Client: The target is the transcription regulator PadR N-terminal domain-containing protein from Bacillota: MRKSELLKGSTEMVLLSILKNRDMYGYEIIEELKRISDGYLIFKEGMLYPALKKLEEKELVKSYWRDSLEGPSRKYYYITKNGVRELKEQITEWELFHEIFNKVVHHQK

The starting antibody Fv, numbered sequentially along each chain, is: VH: QVQLVQSGAEVKKPGASVKVSCKAFGYTFTKKNIHWVRQAPGQGLEWVGWIVSRNGSTNYAQKFQGRVTMTRDTSISTAYMELSRLRSDDTAVYYCAREYGPYGALDIWGQGTMVTVSS VL: DIQMTQSPSSVSASVGDRVTIACRASESIYDLLNWYQQRPGKAPQLLIYAADKLQSGVPSRFSGSGSGTDFTLTINSLQPEDFATYYCQQFQHGMATFGGGTKLEIK

This is the structural model for those sequences.
């Protein structure tokens, strides 16, 4: 399965997970995901912001403006309590899915 | 040089509203956000909320939600805080303060505006 | 809202002493913790931002440390002008809260 298809199915879980650590603005999210994945996870703005908008519409994240040392204020995103609960449920479901699919994929009998 | 200058002291009756102004000097107003903090006599600091100077977006402390309105006029580099339905425990010095960096740090403070609410 | 617990509420010390003031958050605020000094009758002044960064013009005897939930402000050679009240303040999720303050009195 190609990387883009795997990422599409896990975008919400990835974004909620990174925002659980601290509040971030869009560029920070892109760079931090790239850093912790050793370059595997490369989000472009065209993928990132629609996904963040959907998460905000579901009330799983919120946004606010924050000052910066240079340049304009930036829009920061953070995970809500609903988002933390949803993330926990998604991680649990993903772990079950992964376990079951490994049994199927590696079935030898 | 860089400073925030607030409107003068106000005396109000319970149930009234008060609007405090905060004029910025010596920097580009739209580049720095403004917070409002109050201090009742003999008490500690209490955050009221903040406004993004460029676009007017606001965040208010839960205690003040529904009673406070923060606005600004970028043409005269001025922020405003209006507190409605005043009660005696709203008696305090109200400060405006400028945000510095992405940490919510408040590096320049106005001189404070005493608001007294008494019957 | 995130609660900030500041201790002690007051402390008496002599000139030259080392004083530490503690601030605890009810949940992790990472390094979004700022410290202020307020002298009697004056507006507060920023001392430390982002937990450990010294504001321009603040004497080097002031320092901050900590991350997560536990933070300290240290004054390493108390001077007479340090008689004031000190506040910590957090800024998680674009919402701020101040600690209750610590009044530093000179013996």
């Amino acid at each position: 399965m190609r990387k883009s298809e795997l990422l599409k199915g896990s975008t919400e879980m990835v974004l909620l997970s990174i925002l659980k650590n601290r509040d971030m603005y869009g560029y920070e999210i892109i760079e931090e995901l790239k850093r912790i994945s050793d370059g595997y996870l490369i989000f472009k703005e065209g993928m990132l912001y629609p996904a963040l908008k959907k998460l905000e519409e579901k009330e799983l994240v919120k946004s606010y403006w924050r000052d910066s040392l240079e340049g304009p204020s930036r829009k920061y995103y953070y995970i809500t309590k609903n988002g933390v609960r949803e993330l926990k449920e998604q991680i649990t479901e993903w772990e079950l899915f992964h376990e079951i699919f490994n049994k199927v994929v590696h079935h030898q009998k | 040089q860089v400073q925030l200058v607030q409107s003068g002291a106000e005396v109000k009756k319970p149930g009234a509203s008060v609007k405090v102004s905060c004029k910025a000097f010596g920097y580009t107003f739209t580049k720095k956000n403004i917070h409002w903090v109050r201090q009742a006599p003999g008490q500690g600091l209490e955050w009221v909320g903040w406004i993004v100077s460029r676009n007017g977006s606001t965040n208010y402390a839960q205690k003040f939600q529904g009673r406070v309105t923060m606005t600004r006029d970028t043409s005269i580099s001025t922020a405003y805080m209006e507190l409605s339905r005043l009660r005696s425990d709203d008696t305090a010095v109200y400060y405006c303060a400028r945000e510095y960096g992405p940490y919510g740090a408040l590096d320049i403070w106005g001189q404070g505006t005493m608001v007294t609410v008494s019957s | 809202d995130i609660q900030m617990t500041q201790s002690p509420s007051s402390v008496s010390a002599s000139v030259g002493d080392r004083v530490t003031i503690a601030c605890r958050a009810s949940e992790s605020i990472y390094d979004l913790l700022n410290w202020y000094q307020q002298r009697p009758g004056k507006a507060p002044q920023l001392l430390i931002y982002a937990a450990d960064k010294l504001q321009s013009g603040v004497p080097s005897r002031f320092s901050g440390s900590g991350s997560g939930t536990d933070f300290t402000l240290t004054i390493n050679s108390l001077q007479p002008e340090d008689f004031a009240t000190y506040y910590c303040q957090q800024f998680q999720h674009g919402m701020a809260t101040f600690g209750g303050g610590t009044k530093l009195e000179i013996k």

Consultant: Every structure and binding effect we discuss is computed, not measured.

Client: Does the first trial, heavy Asn59 to Gln, Glu99 to Asp and Gly101 to Ser, favour binding or disfavour it?

Consultant: It disfavours predicted binding. Originally, heavy Asn59 grazes target Tyr64, while heavy Glu99 rests against target Asp67 and the heavy Gly101 backbone hydrogen-bonds to that aspartate. The variant has no reliable placement on the target, and no substitution can be blamed individually. The starting design remains the template, the best so far and the basis for the next trial.

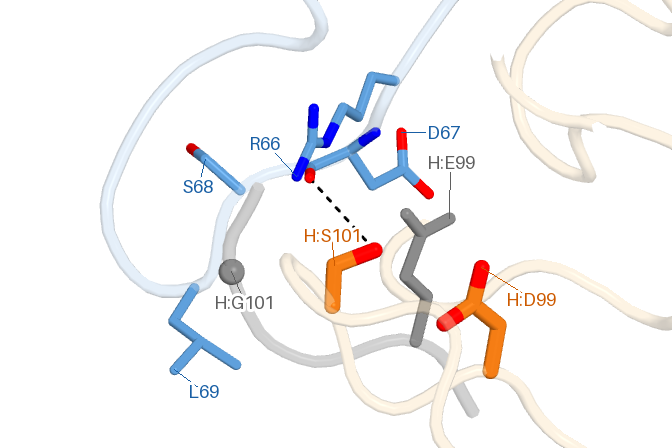
Heavy Gly101 to Ser and Glu99 to Asp, with old side chains gray, new ones orange, and target Arg66, Asp67, Ser68 and Leu69 blue. Only one of the repeated predictions is pictured each time, with dashes for its possible hydrogen bonds; a bond that most other predictions lack is treated as absent in the text.

Client: Does the antibody bind the target better with light His93 to Arg?

Consultant: Yes, better, by prediction. Histidine hydrogen-bonds to target Asp23 and lies against Asp23 and Tyr78. Arginine keeps only the backbone bond to Asp23, but reaches the backbone of target Lys20, plausibly because its long side chain ends in good donors for carbonyl oxygens. Elsewhere, packing shifts, and heavy Asn33 gains a hydrogen bond to the target Trp65 backbone. Light Arg93 enters the template.

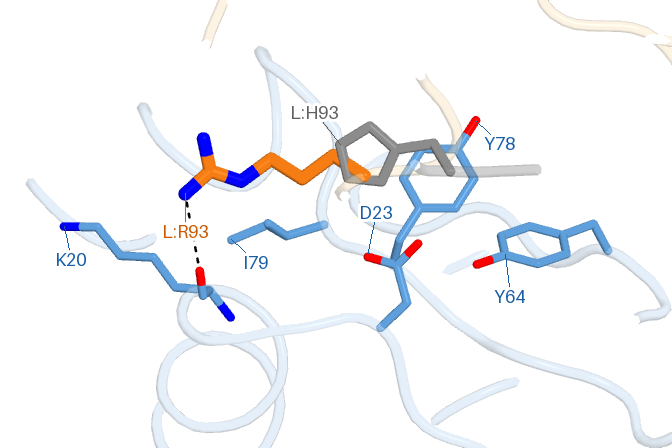
Light His93 to Arg, with target Lys20, Asp23 and Tyr78.

Client: Does binding survive light Phe91 to Thr intact?

Consultant: Yes, predicted binding is about the same. The phenyl ring sits against target Tyr64 and Arg66, whereas threonine only brushes target Asp23 and Arg66, so the ring seems dispensable. The template stays as it is.

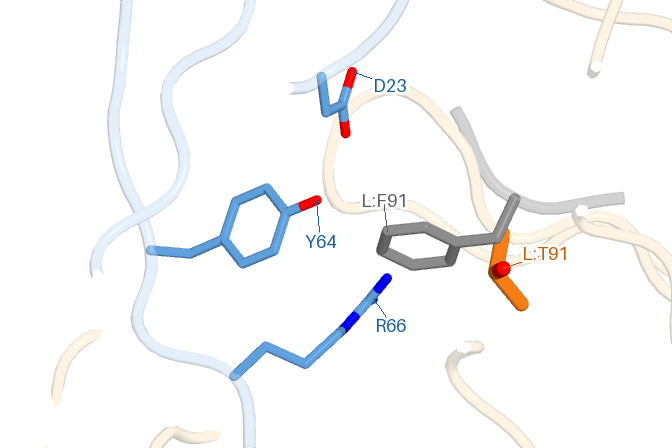
Light Phe91 to Thr, with target Asp23, Tyr64 and Arg66.

Client: Do heavy Tyr100 to Ile, heavy Pro102 to Asn and light Phe91 to Leu favour binding or disfavour it?

Consultant: They strongly disfavour it in the predictions. In the template, both heavy residues touch target Leu69, the proline's backbone hydrogen-bonds to target Arg66, and light Phe91 meets target Tyr64 and Arg66. The variant yields no convincing complex. Losing proline's rigidity may loosen the loop, but this trial cannot separate the causes. None is kept.

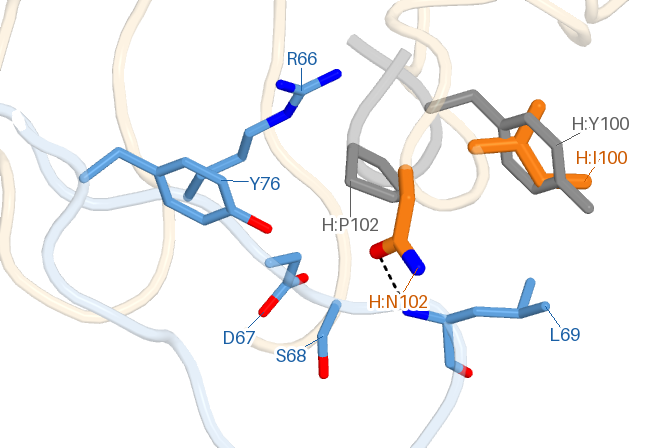
Heavy Pro102 to Asn and Tyr100 to Ile, with target Arg66 and Leu69.

Client: Is binding better with light Phe91 to Trp?

Consultant: No, it is predicted to be worse. Tryptophan contacts target Tyr64 and Arg66 just as phenylalanine does, and light Arg93 gains packing against target Tyr78, so the contacts do not explain the decline. The template keeps phenylalanine.

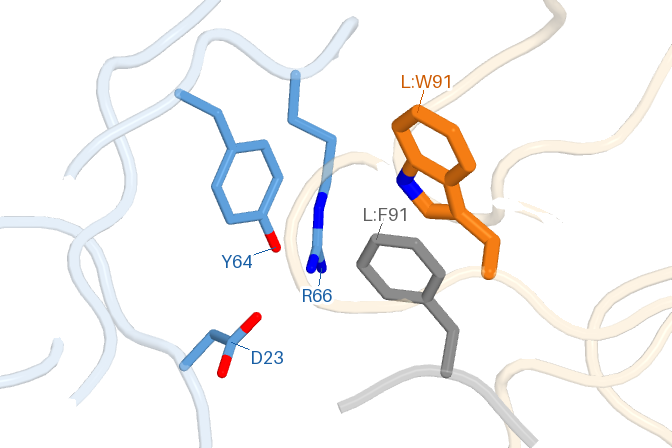
Light Phe91 to Trp, with target Asp23, Tyr64 and Arg66.

Client: Does binding survive heavy Gly101 to Asn, heavy Tyr103 to Phe and light Gly94 to Tyr?

Consultant: No, modelled binding weakens sharply. In the template, heavy Gly101 and light Gly94 make backbone hydrogen bonds to target Asp67 and Asp23 respectively, and heavy Tyr103 leans on target Leu69. The variant's position is too uncertain to assign contacts. Glycine allows tight turns and close approaches that larger residues might prevent, though that is only an inference. The template stands.

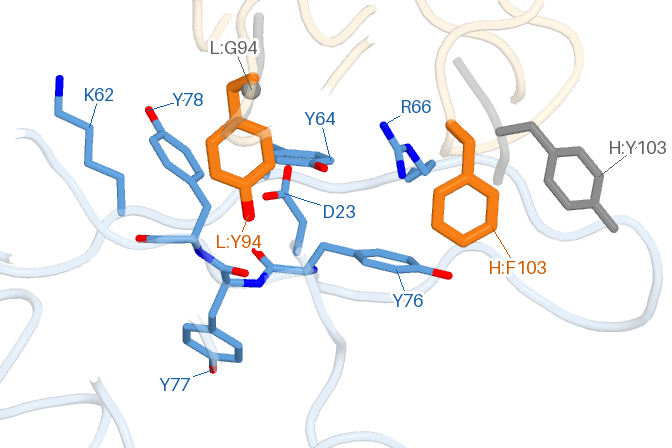
Light Gly94 to Tyr and heavy Tyr103 to Phe, overlaid on the template's pose, with target Asp23, Tyr64 and Arg66.

Client: Do heavy Glu99 to Asp, heavy Gly101 to His and light Gln92 to Ser favour binding or disfavour it?

Consultant: They greatly disfavour computed binding and are dropped. Beforehand, heavy Glu99 skims target Arg66, heavy Gly101 bonds to target Asp67, and light Gln92 lies against target Arg22. Afterwards, no dependable arrangement emerges. Each variant replacing heavy Gly101 shares that problem, which casts suspicion on the change without isolating it.

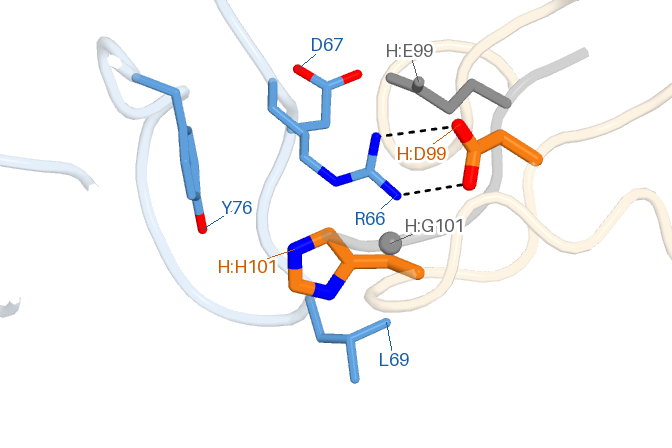
Heavy Gly101 to His and Glu99 to Asp, with target Arg66 and Asp67.

Client: Does the antibody bind better with light Leu32 to Tyr, Asp52 to Ser and Phe91 to Thr?

Consultant: Yes, it is expected to bind better. Light positions 32 and 52 make no lasting target contact before or after, and threonine again gives up the ring's packing. However, heavy Glu99 now settles against target Arg66, and light Gln92 hydrogen-bonds to the target Asp23 backbone. Since threonine alone is neutral, one or both companions probably contribute indirectly, perhaps by adjusting the loops. All three join the template.

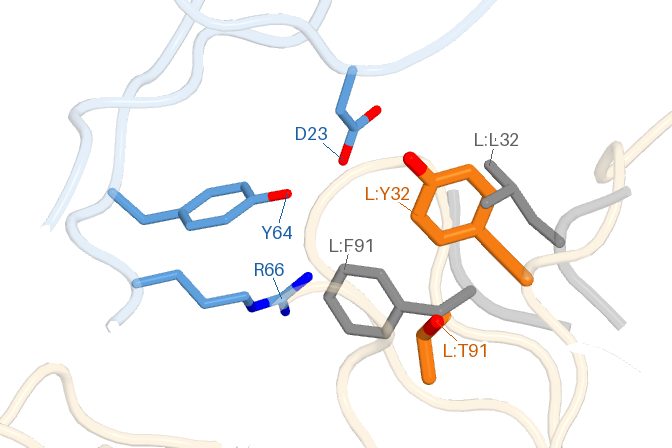
Light Phe91 to Thr and Leu32 to Tyr, with target Asp23, Tyr64 and Arg66.

Client: Does binding survive heavy Tyr100 to Asp intact?

Consultant: No, it is predicted to weaken. Tyrosine rests on target Leu69, while aspartate finds no stable partner. A short, charged side chain is probably a poor match for that hydrophobic leucine. Tyrosine stays.

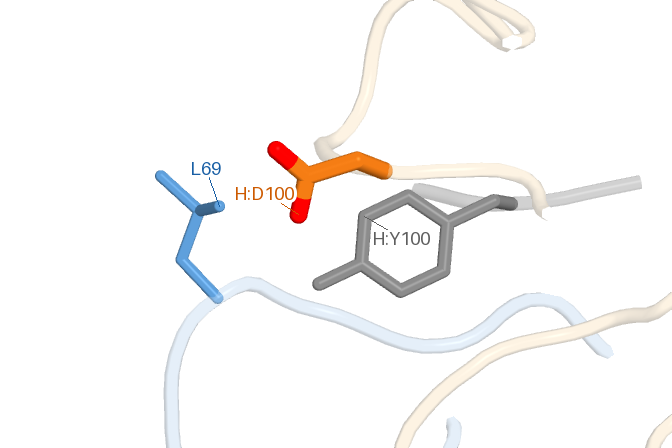
Heavy Tyr100 to Asp, with target Leu69.

Client: Does returning light Arg93 to His favour binding or disfavour it?

Consultant: It disfavours modelled binding. In this template, arginine hydrogen-bonds to the backbones of target Leu19 and Lys20 and packs against target Lys20 and Ile79. Histidine trades these for a side-chain bond to target Asp23 and contact with target Tyr78. The bond from heavy Asn33 to target Trp65 also disappears. This supports the idea that arginine's reach matters, and the template retains it.

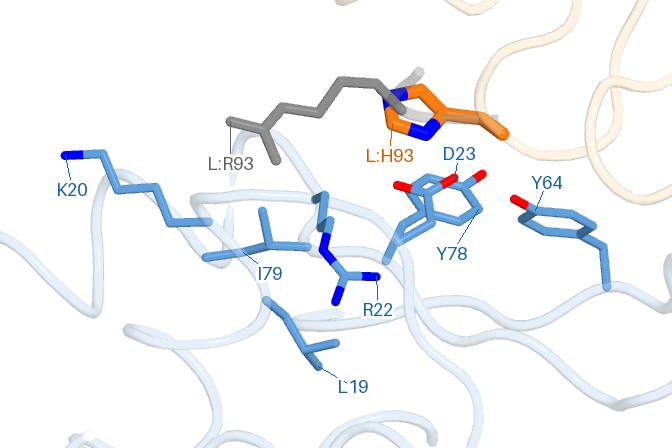
Light Arg93 to His, with target Leu19, Lys20, Asp23 and Tyr78.

Client: Is binding better with heavy Gly104 to Glu?

Consultant: No, far worse, the predictions say. Glycine only just meets target Arg66. Glutamate might seem a natural partner for that positive charge, yet the variant has no credible docking position. There may be no room for a side chain, or the loop may need glycine's flexibility. Glycine stays.

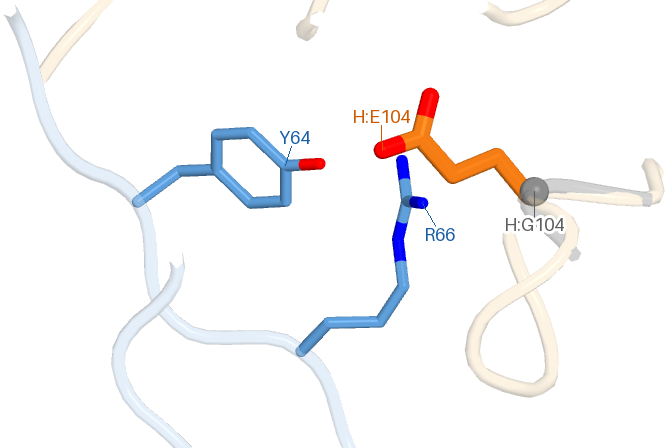
Heavy Gly104 to Glu, overlaid on the template's pose, with target Tyr64 and Arg66.

Client: Does binding survive heavy Lys32 to His, heavy Asn55 to Asp and light Arg93 to His?

Consultant: No, computed binding weakens. At heavy 32, a salt bridge to target Asp67 becomes a hydrogen bond. Heavy 55 loses its faint touch on target Trp65, and light 93 again lets go of target Leu19 and Lys20. The light substitution is unfavourable alone, so the heavy ones may or may not add a cost. The template is unchanged.

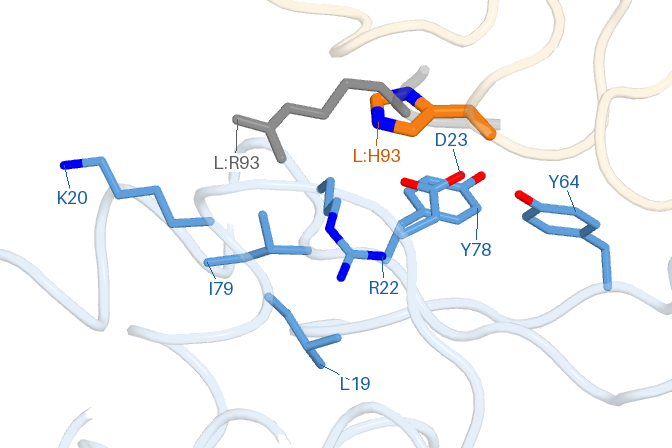
Light Arg93 to His, with target Leu19, Lys20, Asp23 and Ile79.

Client: Does heavy Val52 to Trp favour binding or disfavour it?

Consultant: It favours predicted binding. Valine scarcely reaches target Tyr64 and Trp65, whereas tryptophan lies against target Trp65 and Ser73. The broad indole ring seems to fill space that valine leaves open, outweighing a lost salt bridge between light Asp1 and target Lys81. Heavy Trp52 joins the template.

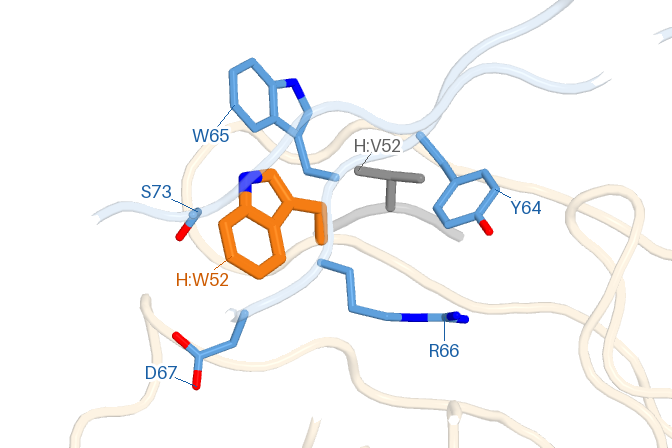
Heavy Val52 to Trp, with target Tyr64, Trp65 and Ser73.

Client: Does the antibody bind better with heavy Tyr100 to Phe, light Thr91 to Leu and light Arg93 to Lys?

Consultant: No, it is modelled as much worse. Phenylalanine still touches target Leu69, and leucine packs against target Tyr64. Lysine keeps arginine's charge but not its bonds to the target Leu19 and Lys20 backbones, and heavy Glu99 loses its salt bridge with target Arg66. New backbone bonds from heavy Gly101 and Pro102 apparently cannot compensate. No single cause is established, and none of the three is kept.

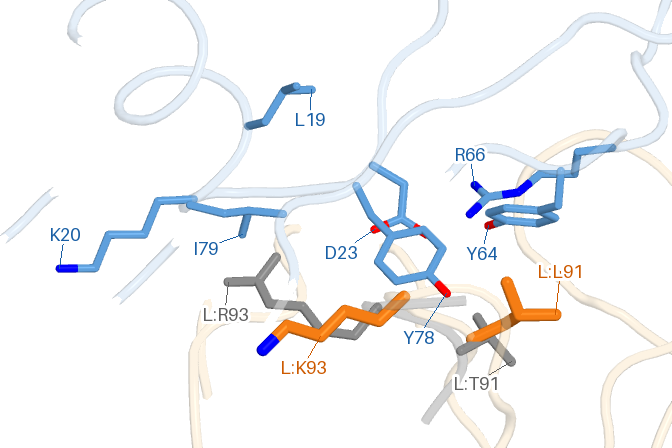
Light Arg93 to Lys and Thr91 to Leu, with target Leu19, Lys20, Tyr64 and Arg66.

Client: Does binding survive heavy Lys31 to Arg intact?

Consultant: Yes, intact and about the same, by prediction. Lysine hardly contacts target Asp67, while arginine forms a salt bridge with it and hydrogen-bonds to the target Gly71 backbone. These additions bring no clear gain, perhaps because shedding water and immobilising a flexible side chain offset them. The template keeps lysine.

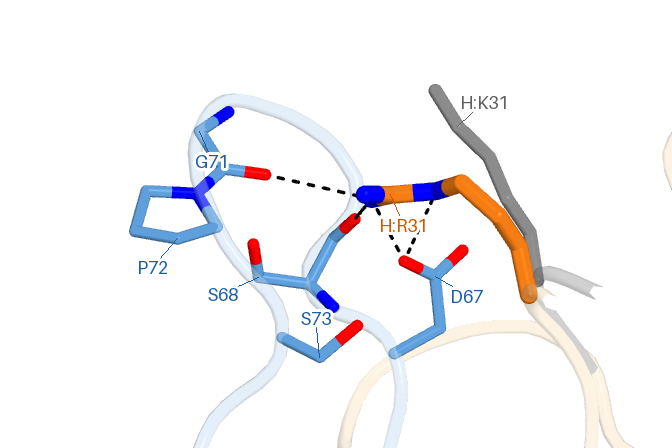
Heavy Lys31 to Arg, with target Asp67 and Gly71.

Client: Do heavy Tyr100 to Trp, light Thr91 to Ile and light Gln92 to Met favour binding or disfavour it?

Consultant: They are predicted to disfavour it heavily. Tryptophan maintains contact with target Leu69. Isoleucine presses against target Arg66, while heavy Glu99 loses its packing there. Methionine keeps target Arg22 but, lacking glutamine's amide, loses the hydrogen bond to target Asp23. Either loss could matter, and the template stands.

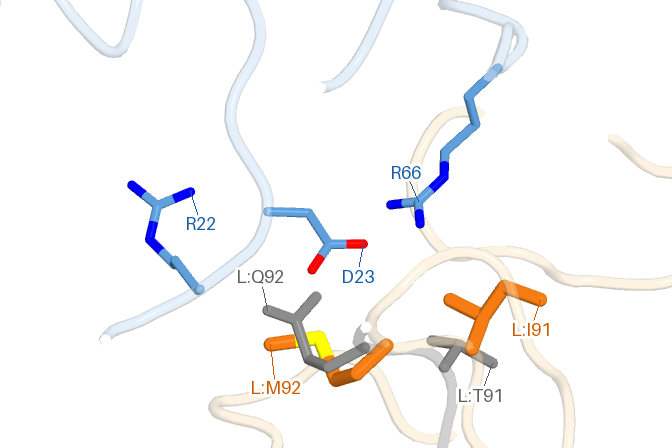
Light Gln92 to Met and Thr91 to Ile, with target Arg22, Asp23 and Arg66.

Client: Is binding better with light Tyr30 to Asn?

Consultant: No, it is expected to be about the same. Tyrosine lies across target Asn21 and Arg22, which the smaller asparagine merely grazes, so that packing seems to contribute little. The template keeps tyrosine.

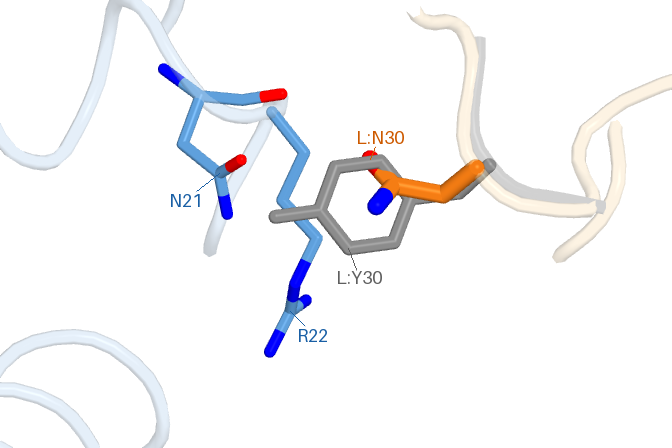
Light Tyr30 to Asn, with target Asn21 and Arg22.

Client: Which design is best overall?

Consultant: The template carrying heavy Val52 to Trp with light Leu32 to Tyr, Asp52 to Ser, Phe91 to Thr and His93 to Arg. It is predicted to bind far better than the start, with a confidently modelled interface. Its sequence is: VH: QVQLVQSGAEVKKPGASVKVSCKAFGYTFTKKNIHWVRQAPGQGLEWVGWIWSRNGSTNYAQKFQGRVTMTRDTSISTAYMELSRLRSDDTAVYYCAREYGPYGALDIWGQGTMVTVSS VL: DIQMTQSPSSVSASVGDRVTIACRASESIYDYLNWYQQRPGKAPQLLIYAASKLQSGVPSRFSGSGSGTDFTLTINSLQPEDFATYYCQQTQRGMATFGGGTKLEIK

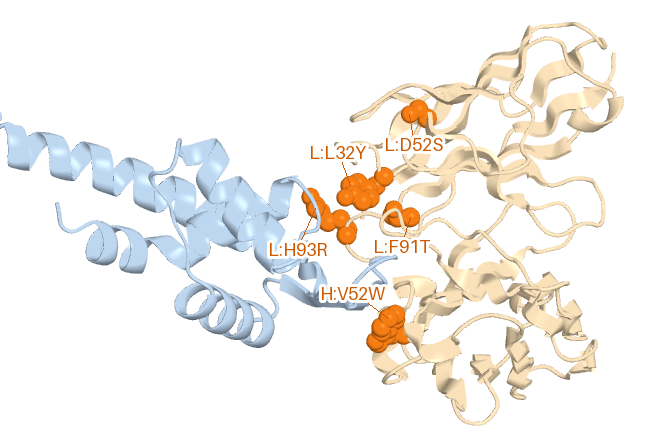
The whole final complex, with the target pale blue, the antibody pale orange and side chains that differ from the start as orange spheres.

Client: What does this target want from a binder?

Consultant: The predictions most clearly favour arginine at light 93, donating hydrogen bonds to the target Leu19 and Lys20 backbones, tryptophan at heavy 52 against target Trp65 and Ser73, and tyrosine at heavy 100 over target Leu69. Single substitutions support each choice.

The favoured model also pairs opposite charges, heavy Lys32 with target Asp67 and heavy Glu99 with target Arg66. Amides at heavy Asn33 and light Gln92 bond to the target backbone, while heavy Trp50 and Pro102 cover target Tyr64 and Leu69 respectively. Their individual worth is untested, and light Tyr32, Ser52 and Thr91 are favoured as a set.

The predictions argue against acidic replacements at heavy 100 and 104, histidine at light 93 and tryptophan at light 91. Replacing heavy Gly101 or light Gly94, or using lysine at light 93, also looks risky, though that evidence comes only from combinations. An extra salt bridge at heavy 31 or ring packing at light 30 makes little predicted difference, so more contact alone is no guarantee of a better design.